# Reading a minibinder's interface with ribosome-recycling factor

The starting design is a 93-residue minibinder that rests its second and third helices against bacterial ribosome-recycling factor. All structures and binding outcomes here are computed predictions, not measurements.

Target sequence: MLEDALKDLKENQAKAIEAFKKELSRVRTGRANLAVLEPVRVTYYGSKVPLNQVASLAVQDARLIVVKPWDRSLIPEIEKAVNMAEIGLTPQSDGEVVRLPVPALTEERRKELVKSTRKMAEDARVRLRNIRRESNEFIKELKDASEISEDDMKRGLDRVQKETDEAIKSVDAIQAAKEKEILEV

Starting binder sequence: SEELRRLKEELRRIFEQYLAGEISEEEMEELIDELQARVVALGHRVFAEGTEEEQEEAVGLQRIVFFHIQFLKGNITLEELEAAHNAFFERFQ

In silico complex, binder last:
Amino acid sequence: MLEDALKDLKENQAKAIEAFKKELSRVRTGRANLAVLEPVRVTYYGSKVPLNQVASLAVQDARLIVVKPWDRSLIPEIEKAVNMAEIGLTPQSDGEVVRLPVPALTEERRKELVKSTRKMAEDARVRLRNIRRESNEFIKELKDASEISEDDMKRGLDRVQKETDEAIKSVDAIQAAKEKEILEV
Amino acid sequence: SEELRRLKEELRRIFEQYLAGEISEEEMEELIDELQARVVALGHRVFAEGTEEEQEEAVGLQRIVFFHIQFLKGNITLEELEAAHNAFFERFQ
């Protein structure tokens, strides 16, 4: 009874935190990341293939991805594939490698993303507080139905508060890390 | 390199078995798919640490393995594949 309620609490908290992380992962920070290339498909001898089957990929610095085709004749197809993927990167070729500069964010855009991140974090905290409220109500219902003692209820409410405080700390840490990433020039 | 040589020999063996009727198209497809995965892994190693000559051979090997896949999909004829196969092995004995 009480353990089932606490298990449900932890499951709901984990779902809320994962949803928050997922929302944050969509916030582009202007830093190079090979994952942005995942949707890129290159025409290779009549078929579309993932870019990493025909090229070496590297992050050379914070704002530059380098694609080294194993076969230099693929450079036009790689440029075409990057453009068709509409990932916001403009390829630049020197005949041996394809460079994908990642545009820097303006100061105004950085402020907008920090504000958006703060909104997402606040929404996550609201969800965690609602989960706390619902768990507290359920535990009180168990006590009112005489399925747990008053001492059991008190311990349950204390554990709900403790777990909620820990979940909020997790949201705070995730938010701080993302804001730092956005603000690094 | 020794790995390049082994993969080339395996490709040759698979194609020779197919031409001799010893394996079916379906059996060849399974062997070629497995071989392709190993060739891609080799490509990453050769382009990280290999010589320019090894890199050129790895590109050729990737290409010819892909031609076998295109044949199995019906996109090129057996005659086209045989010509490419023979050219590859003449170049990279």

On binder helix 2, Val40 lies against target Gln53, while His44 and Phe47 meet target Trp70. His44 also hydrogen-bonds to the backbone of target Asn52. On binder helix 3, Val59 touches target Trp70, Arg63 and Phe67 touch target Tyr45, and Gln70 hydrogen-bonds to target Ser47. Binder Phe66 spans target Tyr44, Tyr45, Ser47 and Val49.

Each variant is made from, and compared with, the best design so far, called the reference.

## Around target Trp70 and Gln53

Q: Relative to the reference, is the F47I variant predicted to be a tighter or a looser binder?

A: Looser. Binder Phe47 rests against target Trp70, and with isoleucine the complex cannot be modelled reliably. A branched aliphatic side chain probably matches the broad indole less well than a phenyl ring does.

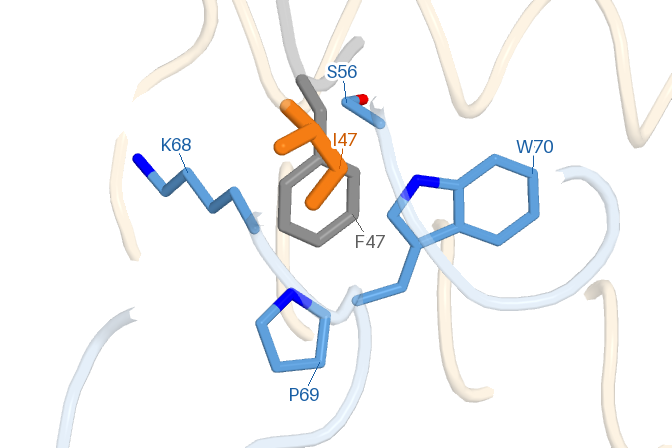
F47I beside target Ser56, Lys68, Pro69 and Trp70, with the old side chain gray, the new one orange and target residues blue. The close-ups each come from a single predicted structure, whose polar contacts are dashed; the text counts only contacts that most of the models share.

Q: Gain, loss or no change from F47L/R63Y?

A: A large predicted loss. The binder gives up both the ring against target Trp70 and the flexible, charged arginine against target Tyr45. No dependable arrangement emerges, and the blame cannot be divided between the mutations.

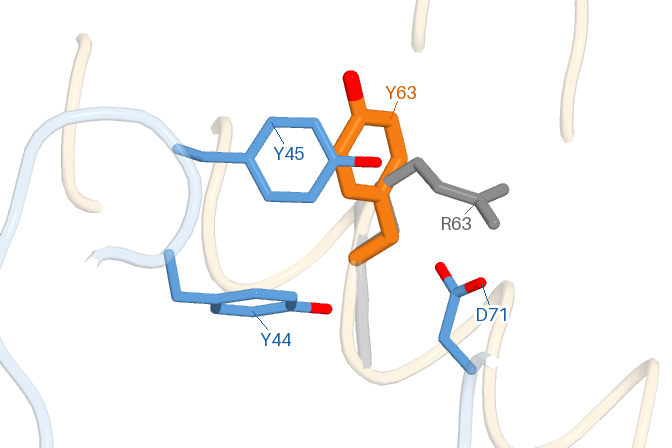
R63Y, overlaid on the reference pose, near target Tyr44, Tyr45 and Asp71.

Q: How would you describe the impact of H44L on binding?

A: Strongly negative, by prediction. Binder His44 offers a ring to target Trp70 and a hydrogen bond to the backbone of target Asn52. Leucine supplies neither, which plausibly explains the loss.

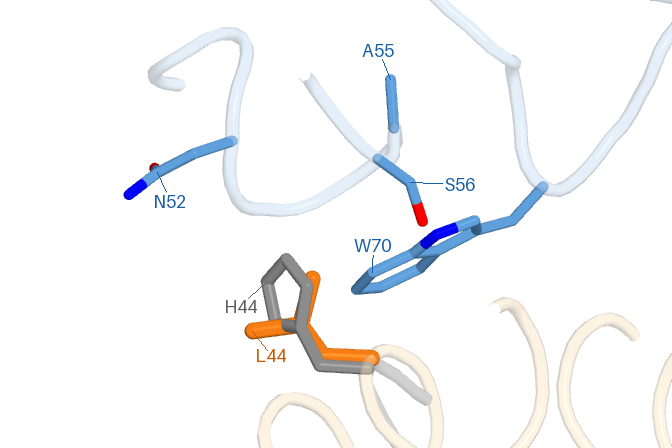
H44L, overlaid on the reference pose, near target Asn52, Ala55, Ser56 and Trp70.

Q: Does F47Y confer improved recognition of the target?

A: No, predicted recognition worsens. Tyrosine keeps a ring that could meet target Trp70, so aromatic character alone seems insufficient. Its hydroxyl may be hard to accommodate, though the binder's placement is too uncertain to tell.

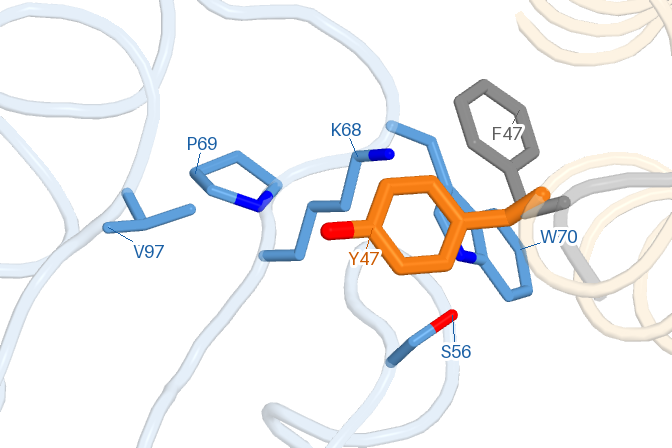
F47Y, overlaid on the reference pose, near target Ser56, Lys68, Pro69, Trp70 and Val97.

Q: Does the V40H/H44Y variant enhance binding to the target?

A: No, it is expected to reduce binding. Larger side chains replace binder Val40, against target Gln53, and binder His44, against target Asn52 and Trp70. Crowding or a lost backbone hydrogen bond could be responsible, but neither mutation is tested alone.

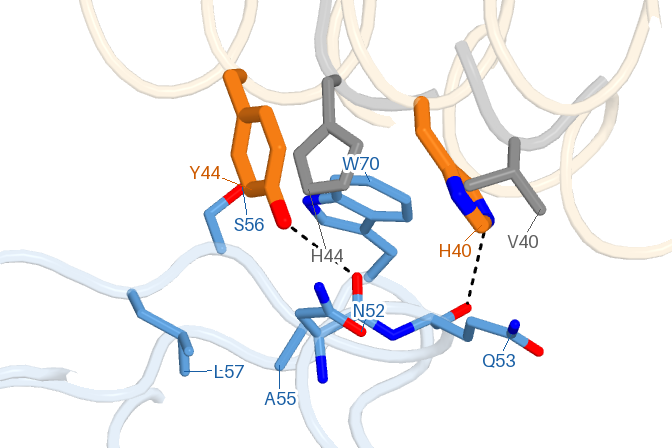
V40H/H44Y with nearby target residues, including Asn52, Gln53 and Trp70.

Q: Does the G43S/Q62K variant hold on to the target more tightly?

A: Seemingly not; its modelled grip loosens greatly. Binder Gly43 only grazes target Trp70, and binder Gln62 only grazes target Tyr44, Gln53 and Val54. Such faint contacts explain little, although added bulk at 43 or a charge at 62 might obstruct close approach.

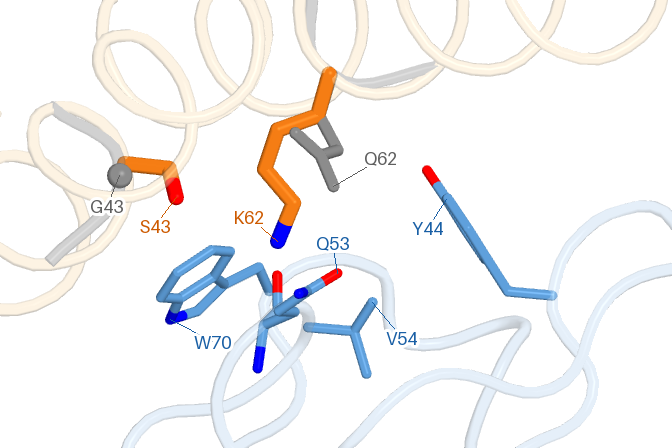
G43S/Q62K, overlaid on the reference pose, near target Tyr44, Gln53, Val54 and Trp70.

Q: Is the F47R variant a tighter or a looser binder than the reference?

A: Far looser, in the prediction. The binder's phenyl ring against target Trp70 becomes a long, charged chain, and no trustworthy pose results. Burying that charge would probably be costly.

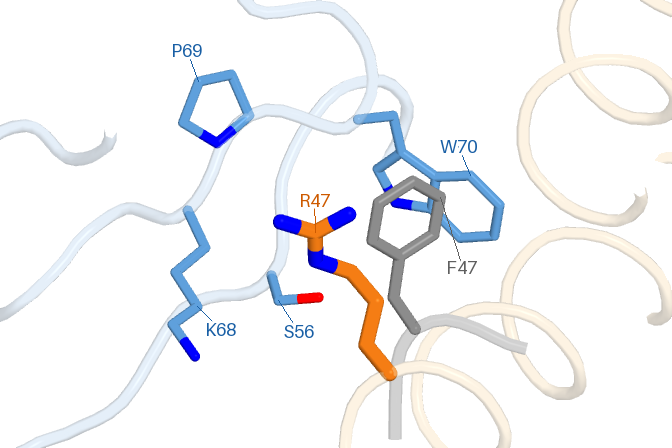
F47R beside target Ser56, Lys68, Pro69 and Trp70.

Q: Gain, loss or no change from F47R/R63K?

A: A large computed loss. Lysine preserves the positive charge of binder Arg63, which lies against target Tyr45, but the ring facing target Trp70 is again missing. Since F47R alone is very damaging, this variant says little about R63K.

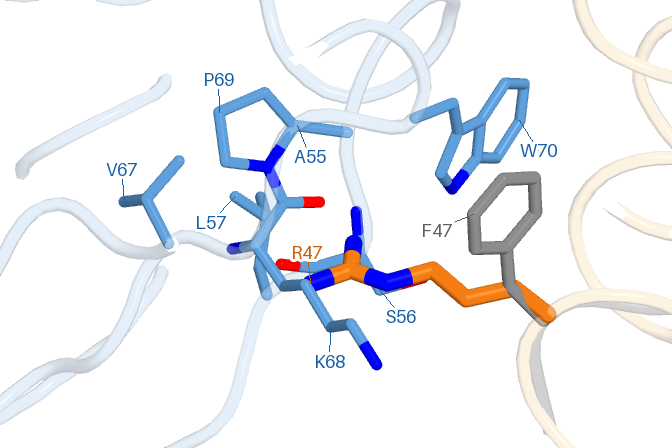
F47R, overlaid on the reference pose, among target residues including Ser56, Lys68, Pro69 and Trp70.

Q: What impact is F47W expected to have on binding?

A: Negative, most likely. Tryptophan may be too bulky for the space binder Phe47 fills beside target Trp70. Together, the substitutions here suggest a need for both the size and the nonpolar face of phenylalanine. The starting design remains the reference.

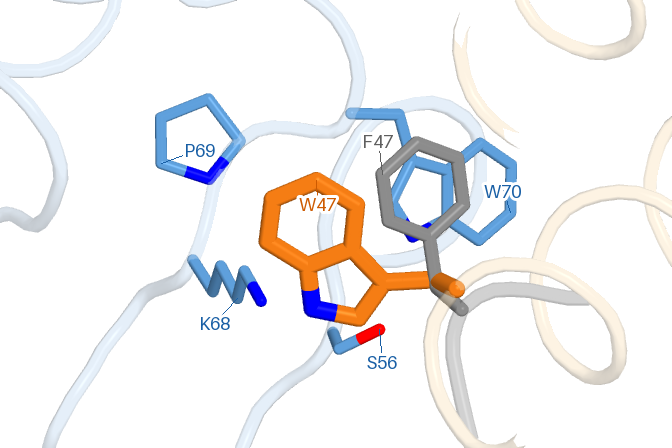
F47W, overlaid on the reference pose, near target Ser56, Lys68, Pro69 and Trp70.

Q: Does Q36H confer improved recognition of the target?

A: Yes, predicted recognition improves greatly, and Q36H is carried forward. Binder His36 merely brushes target Gln53, as glutamine does, so local contacts do not explain the gain. Elsewhere, binder Gln70 now settles against target Tyr45 and Gly46, perhaps reflecting a subtle change in seating.

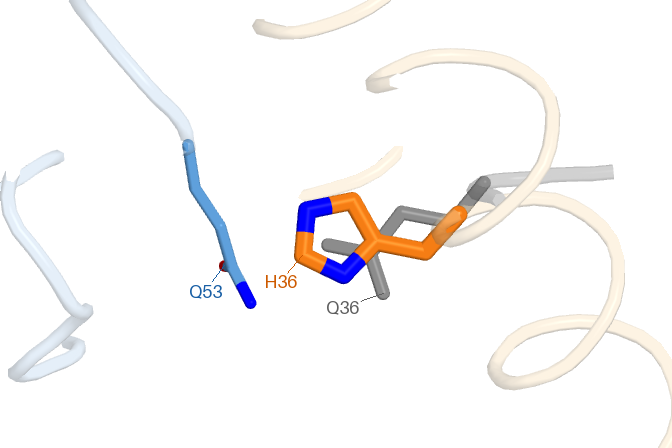
Q36H beside target Gln53.

## Along target Tyr44 to Ser47

Q: Does the F67V variant enhance binding to the target?

A: Yes, it enhances modelled binding, and F67V joins Q36H in the reference. Binder Phe67 presses against target Tyr45, whereas valine hardly reaches it. Less contact is no obvious reason for a gain, but a smaller side chain may let its neighbors fit the loop better.

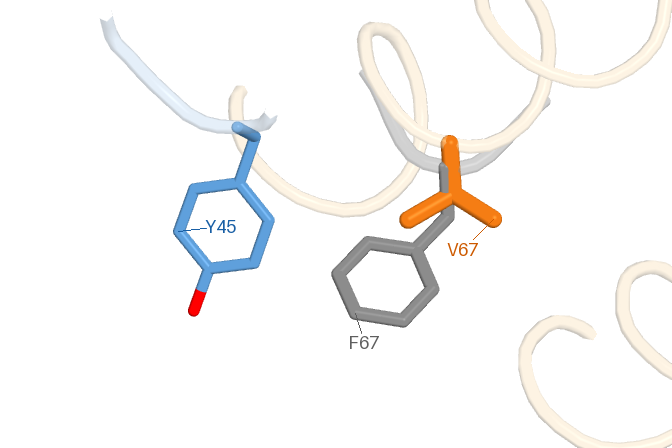
F67V beside target Tyr45.

Q: Does the Q62L/N75Q variant hold on to the target more tightly?

A: Seemingly yes; its predicted grip tightens, and both mutations are kept. In the reference, binder Gln62 now contacts target Tyr44 and Trp70 and hydrogen-bonds to the backbone of target Gln53. Leucine trades that bond for contact with target Val54, plausibly suiting this largely nonpolar patch. Binder Asn75 has no lasting partner, while the longer Gln75 hydrogen-bonds to the backbone of target Gly46.

The neighbors adjust too. Binder Val67 closes onto target Tyr45, and binder Lys73 takes over hydrogen bonding to target Ser47 from binder Gln70. Gln70 also leaves target Gly46, and binder Arg63 loses a hydrogen bond to target Tyr45. Neither mutation can be credited separately.

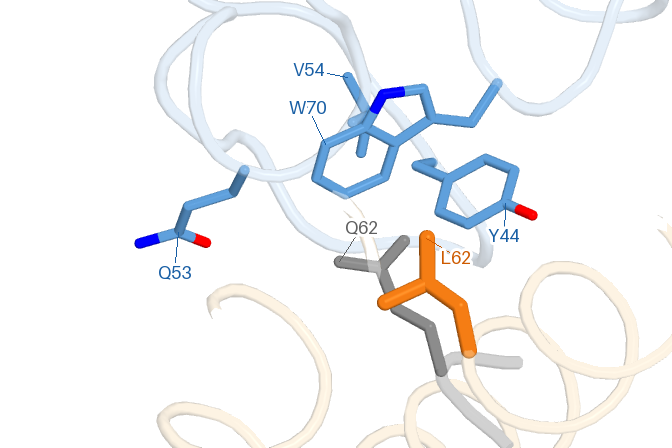
Q62L among target Tyr44, Gln53, Val54 and Trp70.

## The periphery and target Asp71

Q: Relative to the reference, is the F92Y variant a tighter or a looser binder?

A: Neither; computed affinity roughly matches the reference, which stays unchanged. Binder position 92 lies in the C-terminal tail, where neither ring makes sustained contact with the target.

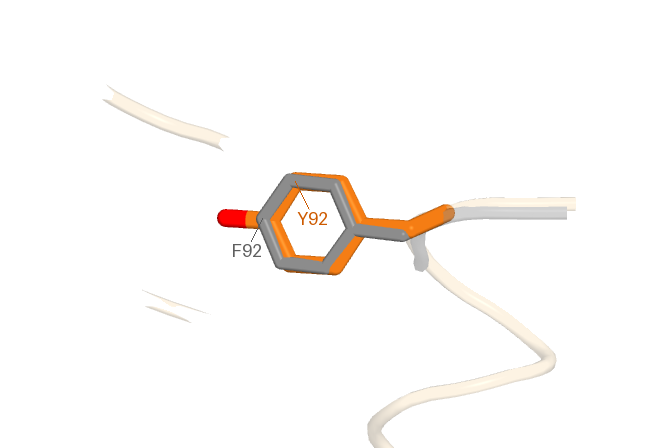
F92Y, with no target residue close enough to be drawn.

Q: Gain, loss or no change from R63L?

A: A large predicted loss, so arginine stays. In the reference, binder Arg63 lies along target Tyr45 and forms a salt bridge with target Asp71. Leucine is shorter and cannot pair with the carboxylate, a likely reason the binder no longer docks convincingly.

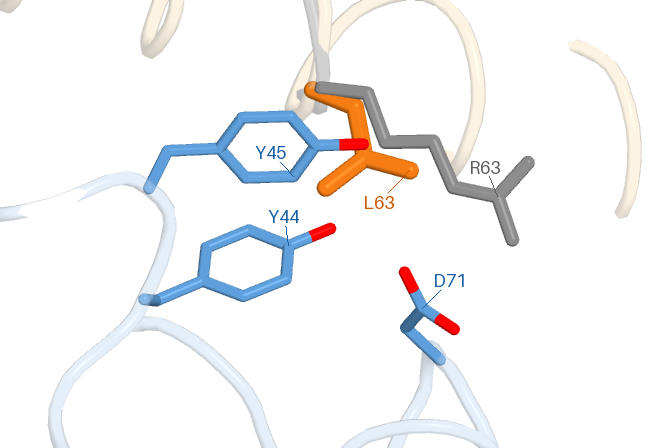
R63L, overlaid on the reference pose, near target Tyr44, Tyr45 and Asp71.

Q: How would you describe the impact of H36L on predicted binding?

A: Negligible, most likely, and binder His36 is retained. Histidine and leucine both just skim target Gln53. Their similar outcomes suggest that the benefit of replacing glutamine does not depend on chemistry unique to histidine.

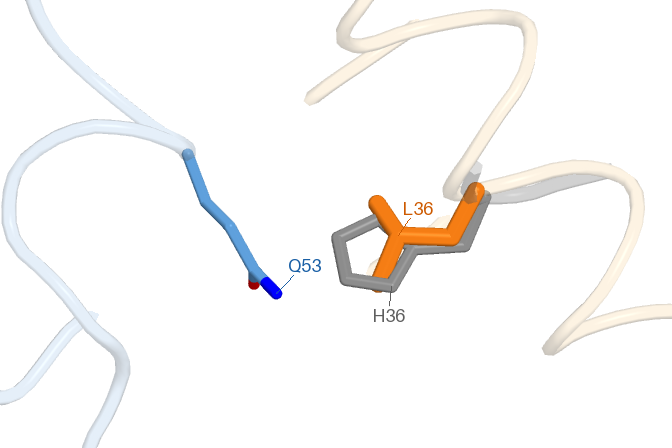
H36L beside target Gln53.

## The whole interface

The best design carries Q36H/Q62L/F67V/N75Q. It is predicted to bind far better than the start, with a confidently modelled interface.

Final binder sequence: SEELRRLKEELRRIFEQYLAGEISEEEMEELIDELHARVVALGHRVFAEGTEEEQEEAVGLLRIVFVHIQFLKGQITLEELEAAHNAFFERFQ

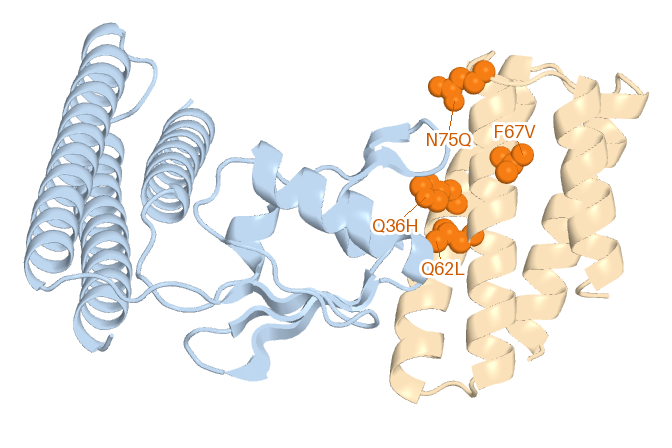
The final complex, with the target pale blue, the binder pale orange and the Q36H/Q62L/F67V/N75Q side chains as orange spheres.

The predictions favor a binder that covers the target's aromatic residues. Around target Trp70, that means phenylalanine at binder position 47 and histidine at 44, which also bonds to the target backbone. Against target Tyr45, it means binder Arg63, whose charge pairs with target Asp71. Binder Val40, Val59 and Phe66 add nonpolar packing, though none is varied alone.

The predictions also favor a smaller valine at binder position 67 and histidine or leucine over glutamine at 36. Nonpolar Leu62 and polar Gln75 are favored as a pair. Binder Gln70, Lys73 and Gln75 supply hydrogen bonds along target Tyr45 to Ser47.

On this computed evidence, avoid replacing binder Phe47, especially with arginine, or putting leucine at binder position 44 or 63. Avoid the combinations V40H/H44Y and G43S/Q62K as well, which bring extra bulk or charge toward target Gln53 and Trp70.